# Fitting a minibinder to Immunity protein 22

A proline sits in an aspartate-rich loop of Immunity protein 22, from Micromonosporaceae. Together with a nearby isoleucine, it offers a small nonpolar patch amid negative charge. This protein is the target for a helical minibinder of 92 residues.

Target sequence: MRYQIHFEGELPADALRRFLHQEYGVASEAVYVGRIEDRAVDDPRPVAMLTPPDEDEGFGWILTGDTALADATGQGERDLAVTLARTFGVRALVDDGSIHPDRWLLVSTDGSSGRVLTDEDAAADGDLRIVHALEPISGEPQLAVVPPPEWTRDW

Starting binder sequence: MDVYEAVREFKEKLDDVAEQKEFFIDLLAKVAEQGDEELEEAVLSFIYEVLDNIEDLNSEAKRFLFKLIRRIPLLSEEEADRLFDRLERKYR

Predicted starting complex, target first:
């Protein structure tokens, strides 16, 4: 199991550690917040890692984890993204399962979710910028909905 | 074109990964559709070649490789985690 959850804003490190400890028993020292190159070479692999953006990139706060995080939480990537988006009031993007590199699953702060399209030009610069939703998302009433053409619906 | 030819041609154009978006989409579709062990091994070899030989990947290439690694059934969780760690180190 692999987690890669792109958050629109910062999850404060101490609050994230407390939440994961209180809800799932994850030791605070097993949660790394920072860049991967700044980790000591011999440190144990963290259960969860939160990496800040290099620049002012949209959805640039990236939470990663693997089987240890799955075992601790009992939640898959999408469900954990919903839990954290609601808990911290921060929107998230996760893989939508499609082959399209500019499609994502948006998780709103109320836990509702739906597929969105991101701007391919911004994405070339590492900036995830939502263009519109591909289906209605109840927590995003202001987000325009443009369904994909029927011939690309299963992408 | 079979996937082995596509991978070979892509290796010749590694510096132009951003313009290879349609190649990555085609590769993802073939991996998802076929489930063939020889195809999966060829795709894994391709991923290792890219990670070994390209110092800077643009963000589209990184996202595409991420989607590709997630869709290889032959890949053990430990192998996938090592590939994700290598890919993560190339972000930005």
């Amino acid at each position: 199991m692999r987690y890669q959850i792109h958050f629109e804003g910062e999850l404060p490190a101490d609050a994230l550690r407390r939440f994961l400890h209180q809800e799932y028993g994850v030791a605070s020292e097993a949660v790394y917040v920072g860049r991967i190159e700044d980790r000591a070479v011999d440190d144990p692999r963290p259960v969860a890692m939160l990496t800040p953006p290099d620049e002012d990139e949209g959805f640039g706060w990236i939470l990663t984890g693997d089987t240890a995080l799955a075992d601790a939480t009992g939640q898959g990537e999408r469900d954990l993204a919903v839990t954290l988006a609601r808990t911290f009031g921060v929107r998230a993007l996760v893989d939508d399962g499609s082959i399209h590199p500019d499609r994502w699953l948006l998780v709103s702060t109320d836990g509702s979710s739906g597929r969105v399209l991101t701007d391919e030009d911004a994405a070339a610069d590492g900036d995830l910028r939502i263009v519109h939703a591909l289906e209605p998302i109840s927590g995003e009433p202001q987000l325009a909905v443009v369904p994909p053409p029927e011939w690309t619906r299963d992408w | 074109m079979d996937v082995y030819e596509a991978v070979r041609e892509f290796k010749e154009k590694l510096d132009d990964v951003a313009e290879q978006k349609e190649f990555f989409i085609d590769l993802l579709a073939k991996v998802a559709e076929q489930g063939d062990e020889e195809l999966e091994e060829a795709v894994l070899s391709f991923i290792y070649e890219v990670l070994d030989n390209i110092e800077d990947l643009n963000s589209e290439a990184k996202r595409f490789l991420f989607k590709l690694i997630r869709r290889i059934p032959l890949l053990s969780e430990e192998e996938a985690d090592r590939l994700f760690d290598r890919l993560e180190r190339k972000y930005r």

Nothing here is measured: the structures are predictions, and every statement about binding is inferred from them.

At the start, binder helix 2 rests on that proline, Pro101, and on the target's Ile99. Helix 4 brings positive side chains to the target's Asp95 and Asp96, while helix 5 meets its Arg2, Arg45 and Asp66. Each variant is made from, and compared with, the current lead, which is initially the starting design.

## Helix 5 and positions off the interface

What does D81N do in binder helix 5?

Result: Computed binding stays about level, and the change is not kept. The binder's Asp81 lies against the target's Asp66, a pairing of like charges. Asparagine removes that mismatch but only grazes the target's Arg2, Arg45 and Asp66, and binder Ile25 loses its contact with Pro101. The gain and losses may cancel.

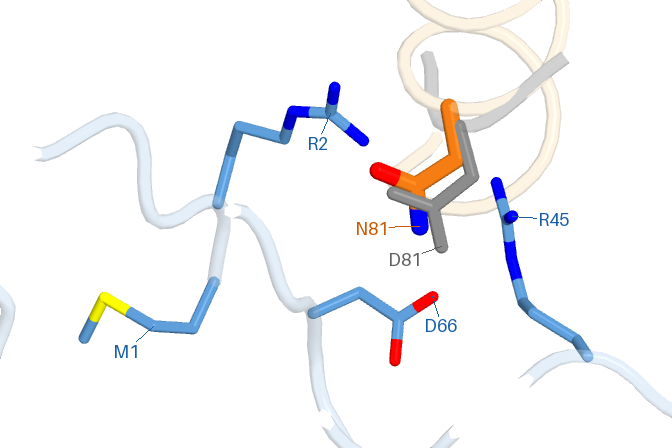
D81N is shown with the old side chain in gray, the new one in orange, and target Met1, Arg2, Arg45 and Asp66 in blue. Only one of the repeated predictions is pictured each time, with dashes for its possible hydrogen bonds; a bond that most other predictions lack is treated as absent in the text.

How does the binder fare with V17N in helix 2 and A80L in helix 5?

Result: Predicted affinity falls. Neither original residue touches the target consistently, and the variant cannot be placed on it reliably, so contacts offer no explanation. A polar asparagine or a bulkier leucine might disturb the binder's own packing.

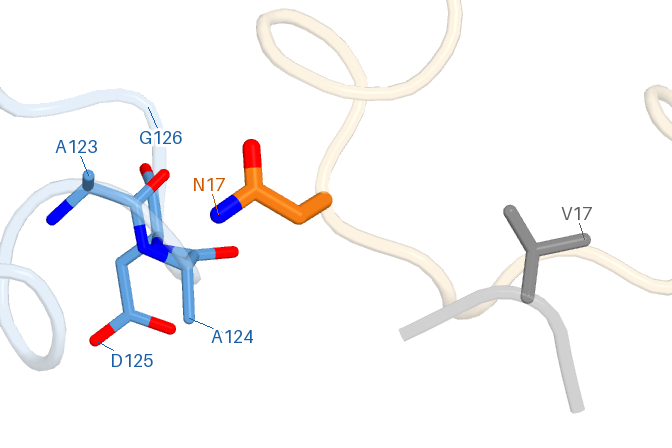
V17N is overlaid on the lead's pose, with target Ala123, Ala124, Asp125 and Gly126.

## Helices 2 and 4 at the proline loop

What follows from I25K in helix 2 together with R63E in helix 4?

Result: The modelled interface deteriorates sharply. In the current lead, Ile25 covers the target's Ile99 and Pro101, and Arg63 lies against its Trp104 and Leu128. The variant has no dependable bound position. Putting a charge on the nonpolar patch or an acid near the acidic loop could each be responsible.

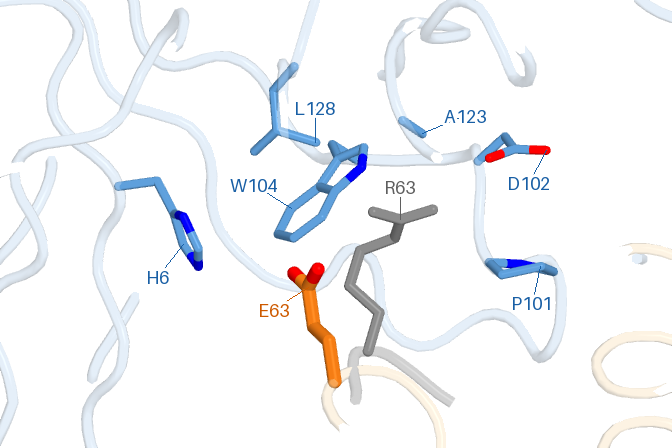
R63E is overlaid on the lead's pose near target Pro101, Asp102, Trp104 and Leu128.

What happens with R71Y in helix 4 and R92Y at the binder's C terminus?

Result: Computed binding goes down. Binder Arg71 originally hydrogen-bonds to the backbone of target Gly97, whereas Arg92 only brushes target Asp54. That makes R71Y the likelier cause, but the changes come together and the new placement is uncertain.

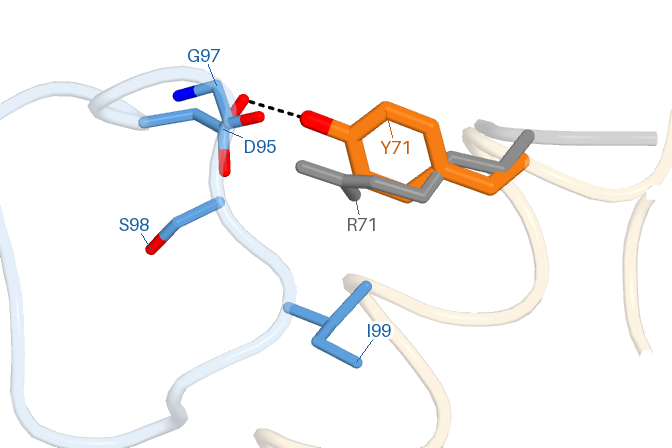
R71Y appears with target Asp95, Gly97, Ser98 and Ile99.

How does an aromatic ring in helix 2, through I25Y, affect the design?

Result: The predicted effect is neutral, so the lead keeps Ile25. Tyrosine still rests on the target's Pro101 and trades Ile99 for His100. Binder Lys67 gains a hydrogen bond to the His100 backbone, while Lys21 leaves Pro101. The position seems to tolerate a larger side chain that offers nonpolar surface.

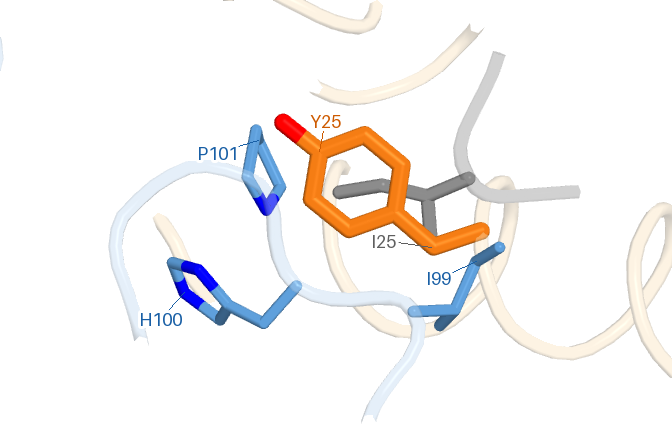
I25Y appears with target Ile99, His100 and Pro101.

What comes of pairing F64W with R71E, both in helix 4?

Result: Predicted affinity falls steeply. The lead's Phe64 only skims the target's Ile99 and Pro101, while its Arg71 bonds to the Gly97 backbone. No trustworthy complex emerges for the variant. Glutamate cannot donate arginine's hydrogen bonds and may be repelled by the acidic loop, though the larger tryptophan could also contribute.

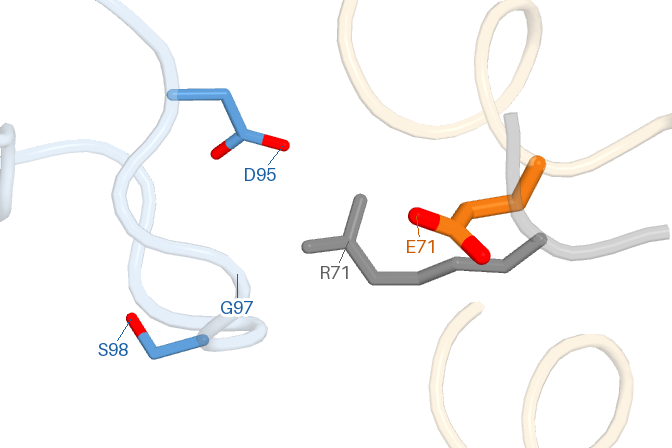
R71E appears with target Asp95, Gly97 and Ser98.

What does F64E do on its own?

Result: Its predicted effect is negative. Binder Phe64 has only glancing contact with the target, yet without it the bound arrangement is unclear. The ring may support the binder's fold, or a charge may be unwelcome beside the target's Ile99 and Pro101.

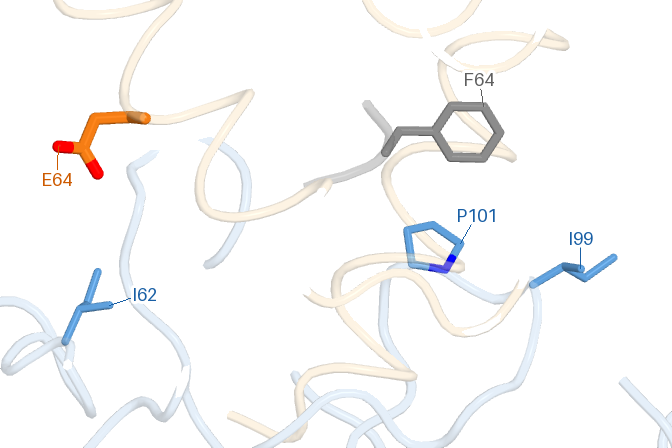
F64E is overlaid on the lead's pose with target Ile62, Ile99 and Pro101.

## Helix 5 at the target's N terminus

How does the design respond to D81V?

Result: The modelled interface deteriorates. Valine removes the like-charge pairing with target Asp66, but the binder no longer settles convincingly. Since asparagine is tolerated here, the trouble may be valine's inability to hydrogen-bond in polar surroundings, or its weak preference for helices.

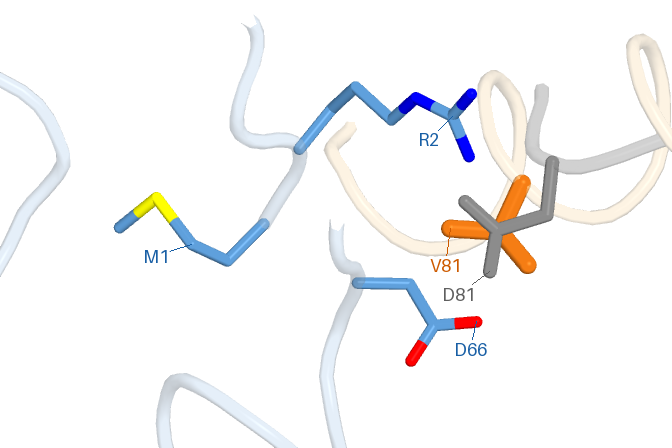
D81V is overlaid on the lead's pose with target Met1, Arg2 and Asp66.

And what of E77I, one turn earlier in the same helix?

Result: Computed binding goes down. The binder's Glu77 hydrogen-bonds to the backbone of target Met1, which an isoleucine side chain cannot do. Losing that bond is a plausible cause, although the variant's position is too uncertain to show new contacts.

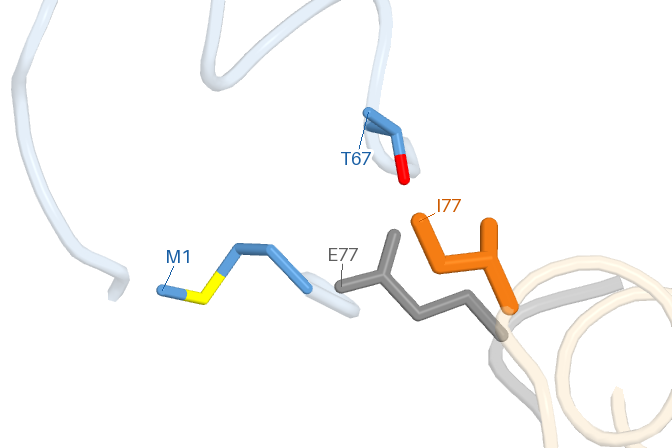
E77I is overlaid on the lead's pose with target Met1 and Thr67.

## The lysines facing the acidic loop

What is the effect of K67T in helix 4?

Result: Predicted affinity falls. Binder Lys67 forms salt bridges with the target's Asp95 and Asp96, bonds to its Ser98 backbone, and lies along His100 and Pro101. Short, uncharged threonine probably cannot do these jobs, and the variant finds no reliable placement.

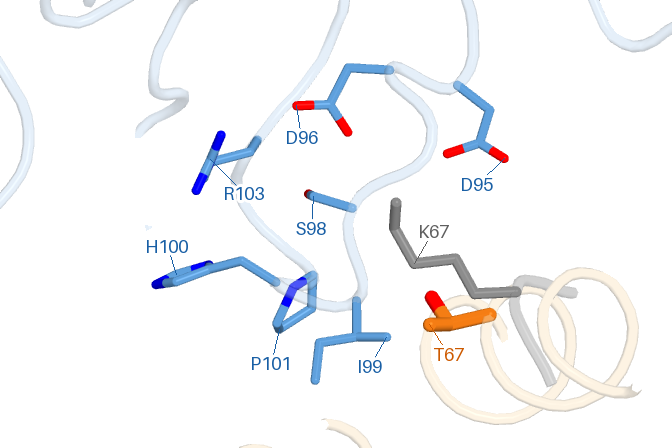
K67T appears with target Asp95, Asp96, Ser98, His100 and Pro101.

What do K21N and A29G do together in helix 2?

Result: The pair has a negative predicted effect. Binder Lys21 normally leans on target Pro101 and pairs with Asp102 and Glu120, while Ala29 just reaches Ile99. The variant's binding mode is unresolved. Lost salt bridges could explain this, as could a helix loosened by glycine.

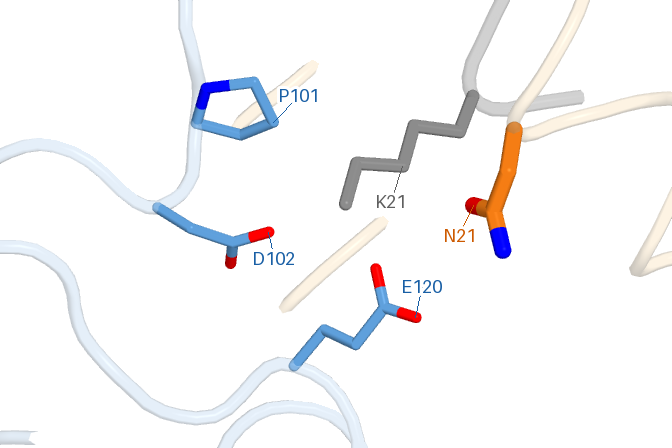
K21N is overlaid on the lead's pose with target Pro101, Asp102 and Glu120.

## The binder's tail and the start of helix 4

What happens when the tail receives Y91F and R92H?

Result: Predicted affinity is essentially unchanged, and neither change is adopted. Faint contacts of binder Tyr91 with target Gln4, and of Arg92 with target Asp54, disappear, while binder Arg71 settles against Gly97. The original tail side chains appear to contribute little in this lead.

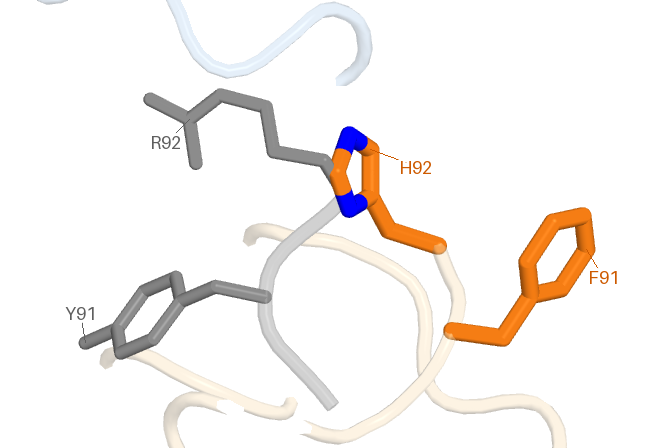
Y91F and R92H are shown with the old binder laid onto the new pose and no target residue near enough to draw.

How do S59G and E60I, at the start of helix 4, affect the complex?

Result: The modelled interface improves, and this variant becomes the current lead. Binder Glu60 sits near the like charge of target Asp102, whereas Ile60 rests on the target's Ala123 and Ala124. Gly59, like serine, touches that loop only lightly. Binder Arg63 also gains a bond to the backbone of target Asp127, and Phe66 meets target Asp95. Exchanging repulsion for nonpolar packing is a likely reason, but glycine's share cannot be separated out.

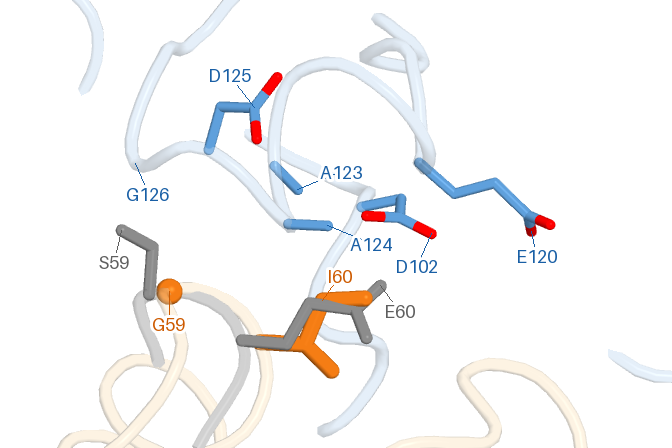
S59G and E60I appear with target Asp102, Glu120, Ala123 and Ala124.

## Across helices 2, 4 and 5

What does D81N do when accompanied by I25M?

Result: Computed binding goes up, and both changes are carried forward. In the lead being changed, Ile25 contacts the target's Trp155. Flexible Met25 keeps that contact and adds Ile99 and His100. Binder Asn81 replaces the like-charge pairing with a hydrogen bond to target Asp66 and lies against Arg45. The binder's Glu77 gains a bond to the backbone of target Thr67, though it also nears the negative Asp66. Because D81N alone is neutral in the starting design, the gain may come from methionine, the combination or the altered background.

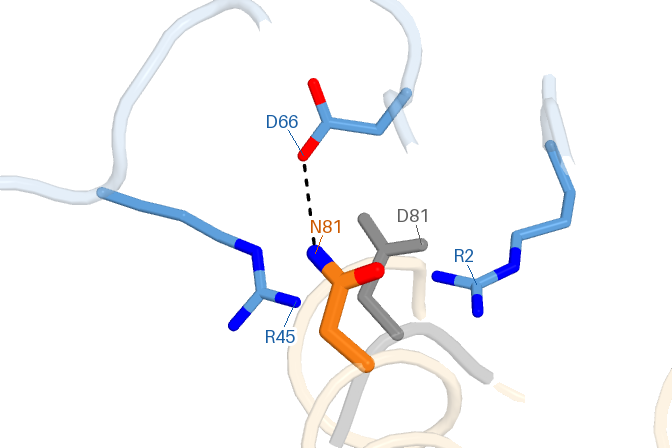
D81N appears with target Arg2, Arg45 and Asp66.

What follows from F66E in the middle of helix 4?

Result: Predicted affinity rises greatly, making this the current lead. Binder Phe66 merely rests against target Gln4, while Glu66 hydrogen-bonds to it. Binder Arg63 leaves the target's Asp127 and Leu128 for a salt bridge with Asp95 and a bond to the Arg103 backbone. Binder Arg70 gains contact with target Arg2, and Lys67 loses contact with Pro101. A polar partner seems to suit Gln4, and the rearranged Arg63 may add to the benefit.

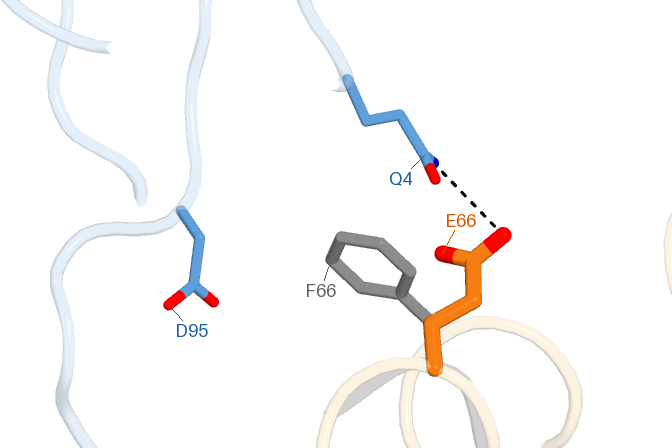
F66E appears with target Gln4 and Asp95.

How do I60V and E66R, both in helix 4, alter the picture?

Result: The predicted effect is strongly negative. Binder Ile60 spans the target's Pro101, Ala123 and Ala124, but the smaller valine reaches only Ala123. Arg66 touches target Gln4 without the hydrogen bond. The binder shifts, separating its Val17, Lys21 and Met25 from target Glu120, Pro101 and Ile99 respectively, although Lys67 regains Pro101. Reduced packing, the charge reversal or both may be responsible.

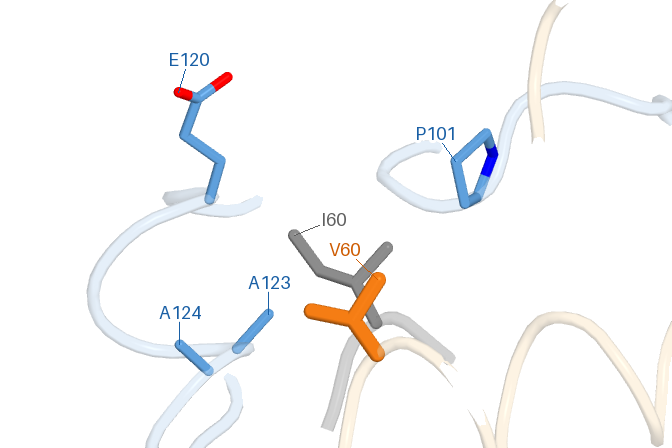
I60V appears with target Pro101, Glu120, Ala123 and Ala124.

## Helix 3 and the end of helix 4

What does E49S do in helix 3?

Result: Computed binding goes down by a wide margin. Neither side chain makes lasting contact with the target, so direct contacts do not explain it. Elsewhere, binder Val17, Met25 and Asn58 lose target Glu120, Ile99 and Ala124 respectively, while Lys67 gains His100. An indirect effect on the binder's helices is possible.

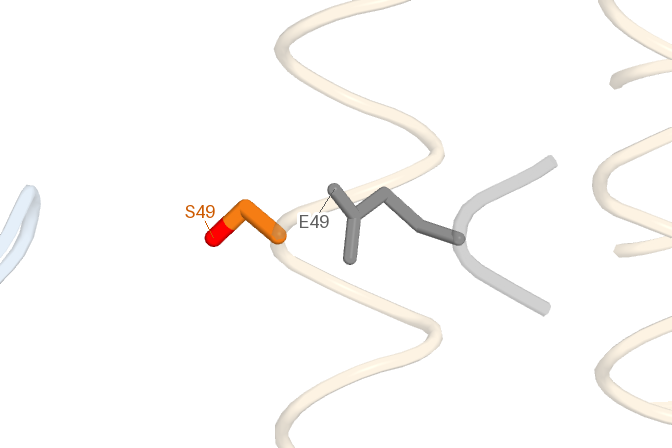
E49S is shown with the old binder laid onto the new pose and no target residue within drawing range.

How does the design fare with R71W in helix 4?

Result: The modelled interface deteriorates severely. Binder Arg71 bonds to the backbone of target Gly97 and Ser98 in the current lead, and the tryptophan variant cannot be positioned with confidence. This single change suggests that the loop favors arginine's reach, charge and hydrogen-bond donors, consistent with the variants containing tyrosine or glutamate here.

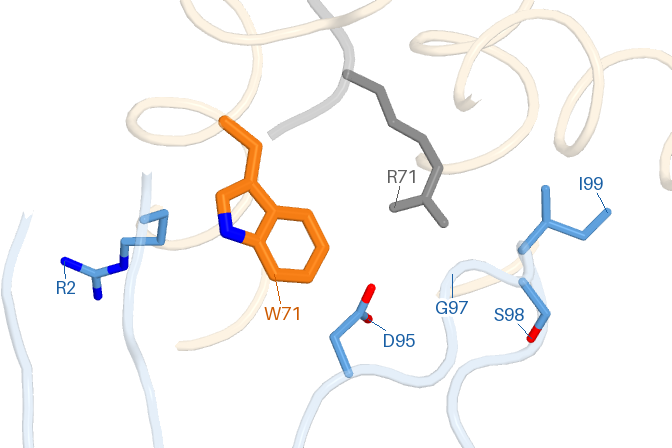
R71W is overlaid on the lead's pose with target Asp95, Gly97, Ser98 and Ile99.

## The whole interface

The best design is the lead established by F66E, which also carries I25M, S59G, E60I and D81N. Its computed binding is far above that of the start, and its interface is predicted with confidence.

Final binder sequence: MDVYEAVREFKEKLDDVAEQKEFFMDLLAKVAEQGDEELEEAVLSFIYEVLDNIEDLNGIAKRFLEKLIRRIPLLSEEEANRLFDRLERKYR

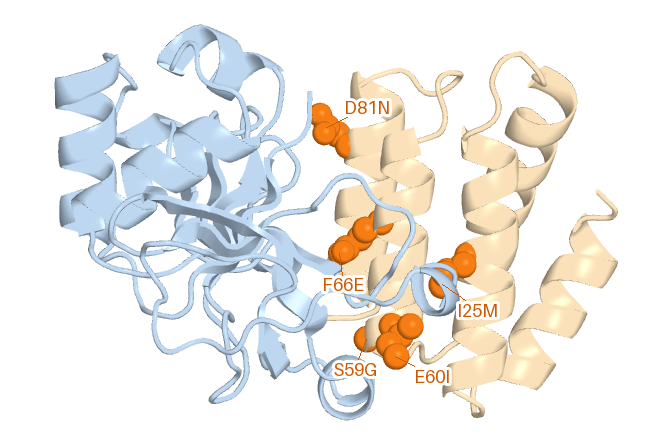
The final complex shows the target in pale blue and the binder in pale orange, with side chains that differ from the start as orange spheres.

The predictions favor long, positive binder side chains around the target's acidic loop: Lys21 for Asp102 and nearby Glu120, Arg63 for Asp95, Lys67 for Asp95 and Asp96, and Arg71 for the loop backbone. Single changes support Lys67 and Arg71, while the evidence for the others comes from paired changes.

They also favor nonpolar side chains with enough reach, namely binder Met25 over the target's Ile99, His100, Pro101 and Trp155, and Ile60 over its Pro101, Ala123 and Ala124. The polar side of the site prefers hydrogen-bonding partners: binder Glu66 for target Gln4, Glu77 for Met1 and Thr67, and Asn81 for Asp66.

The models argue against aromatic or acidic residues at binder position 71, threonine at 67, glutamate at 64, and branched nonpolar residues at 77 or 81. Less directly, they disfavor lysine at 25 and charge reversal at 63 or 66. They also favor keeping binder Glu49, even though it has no steady contact with the target.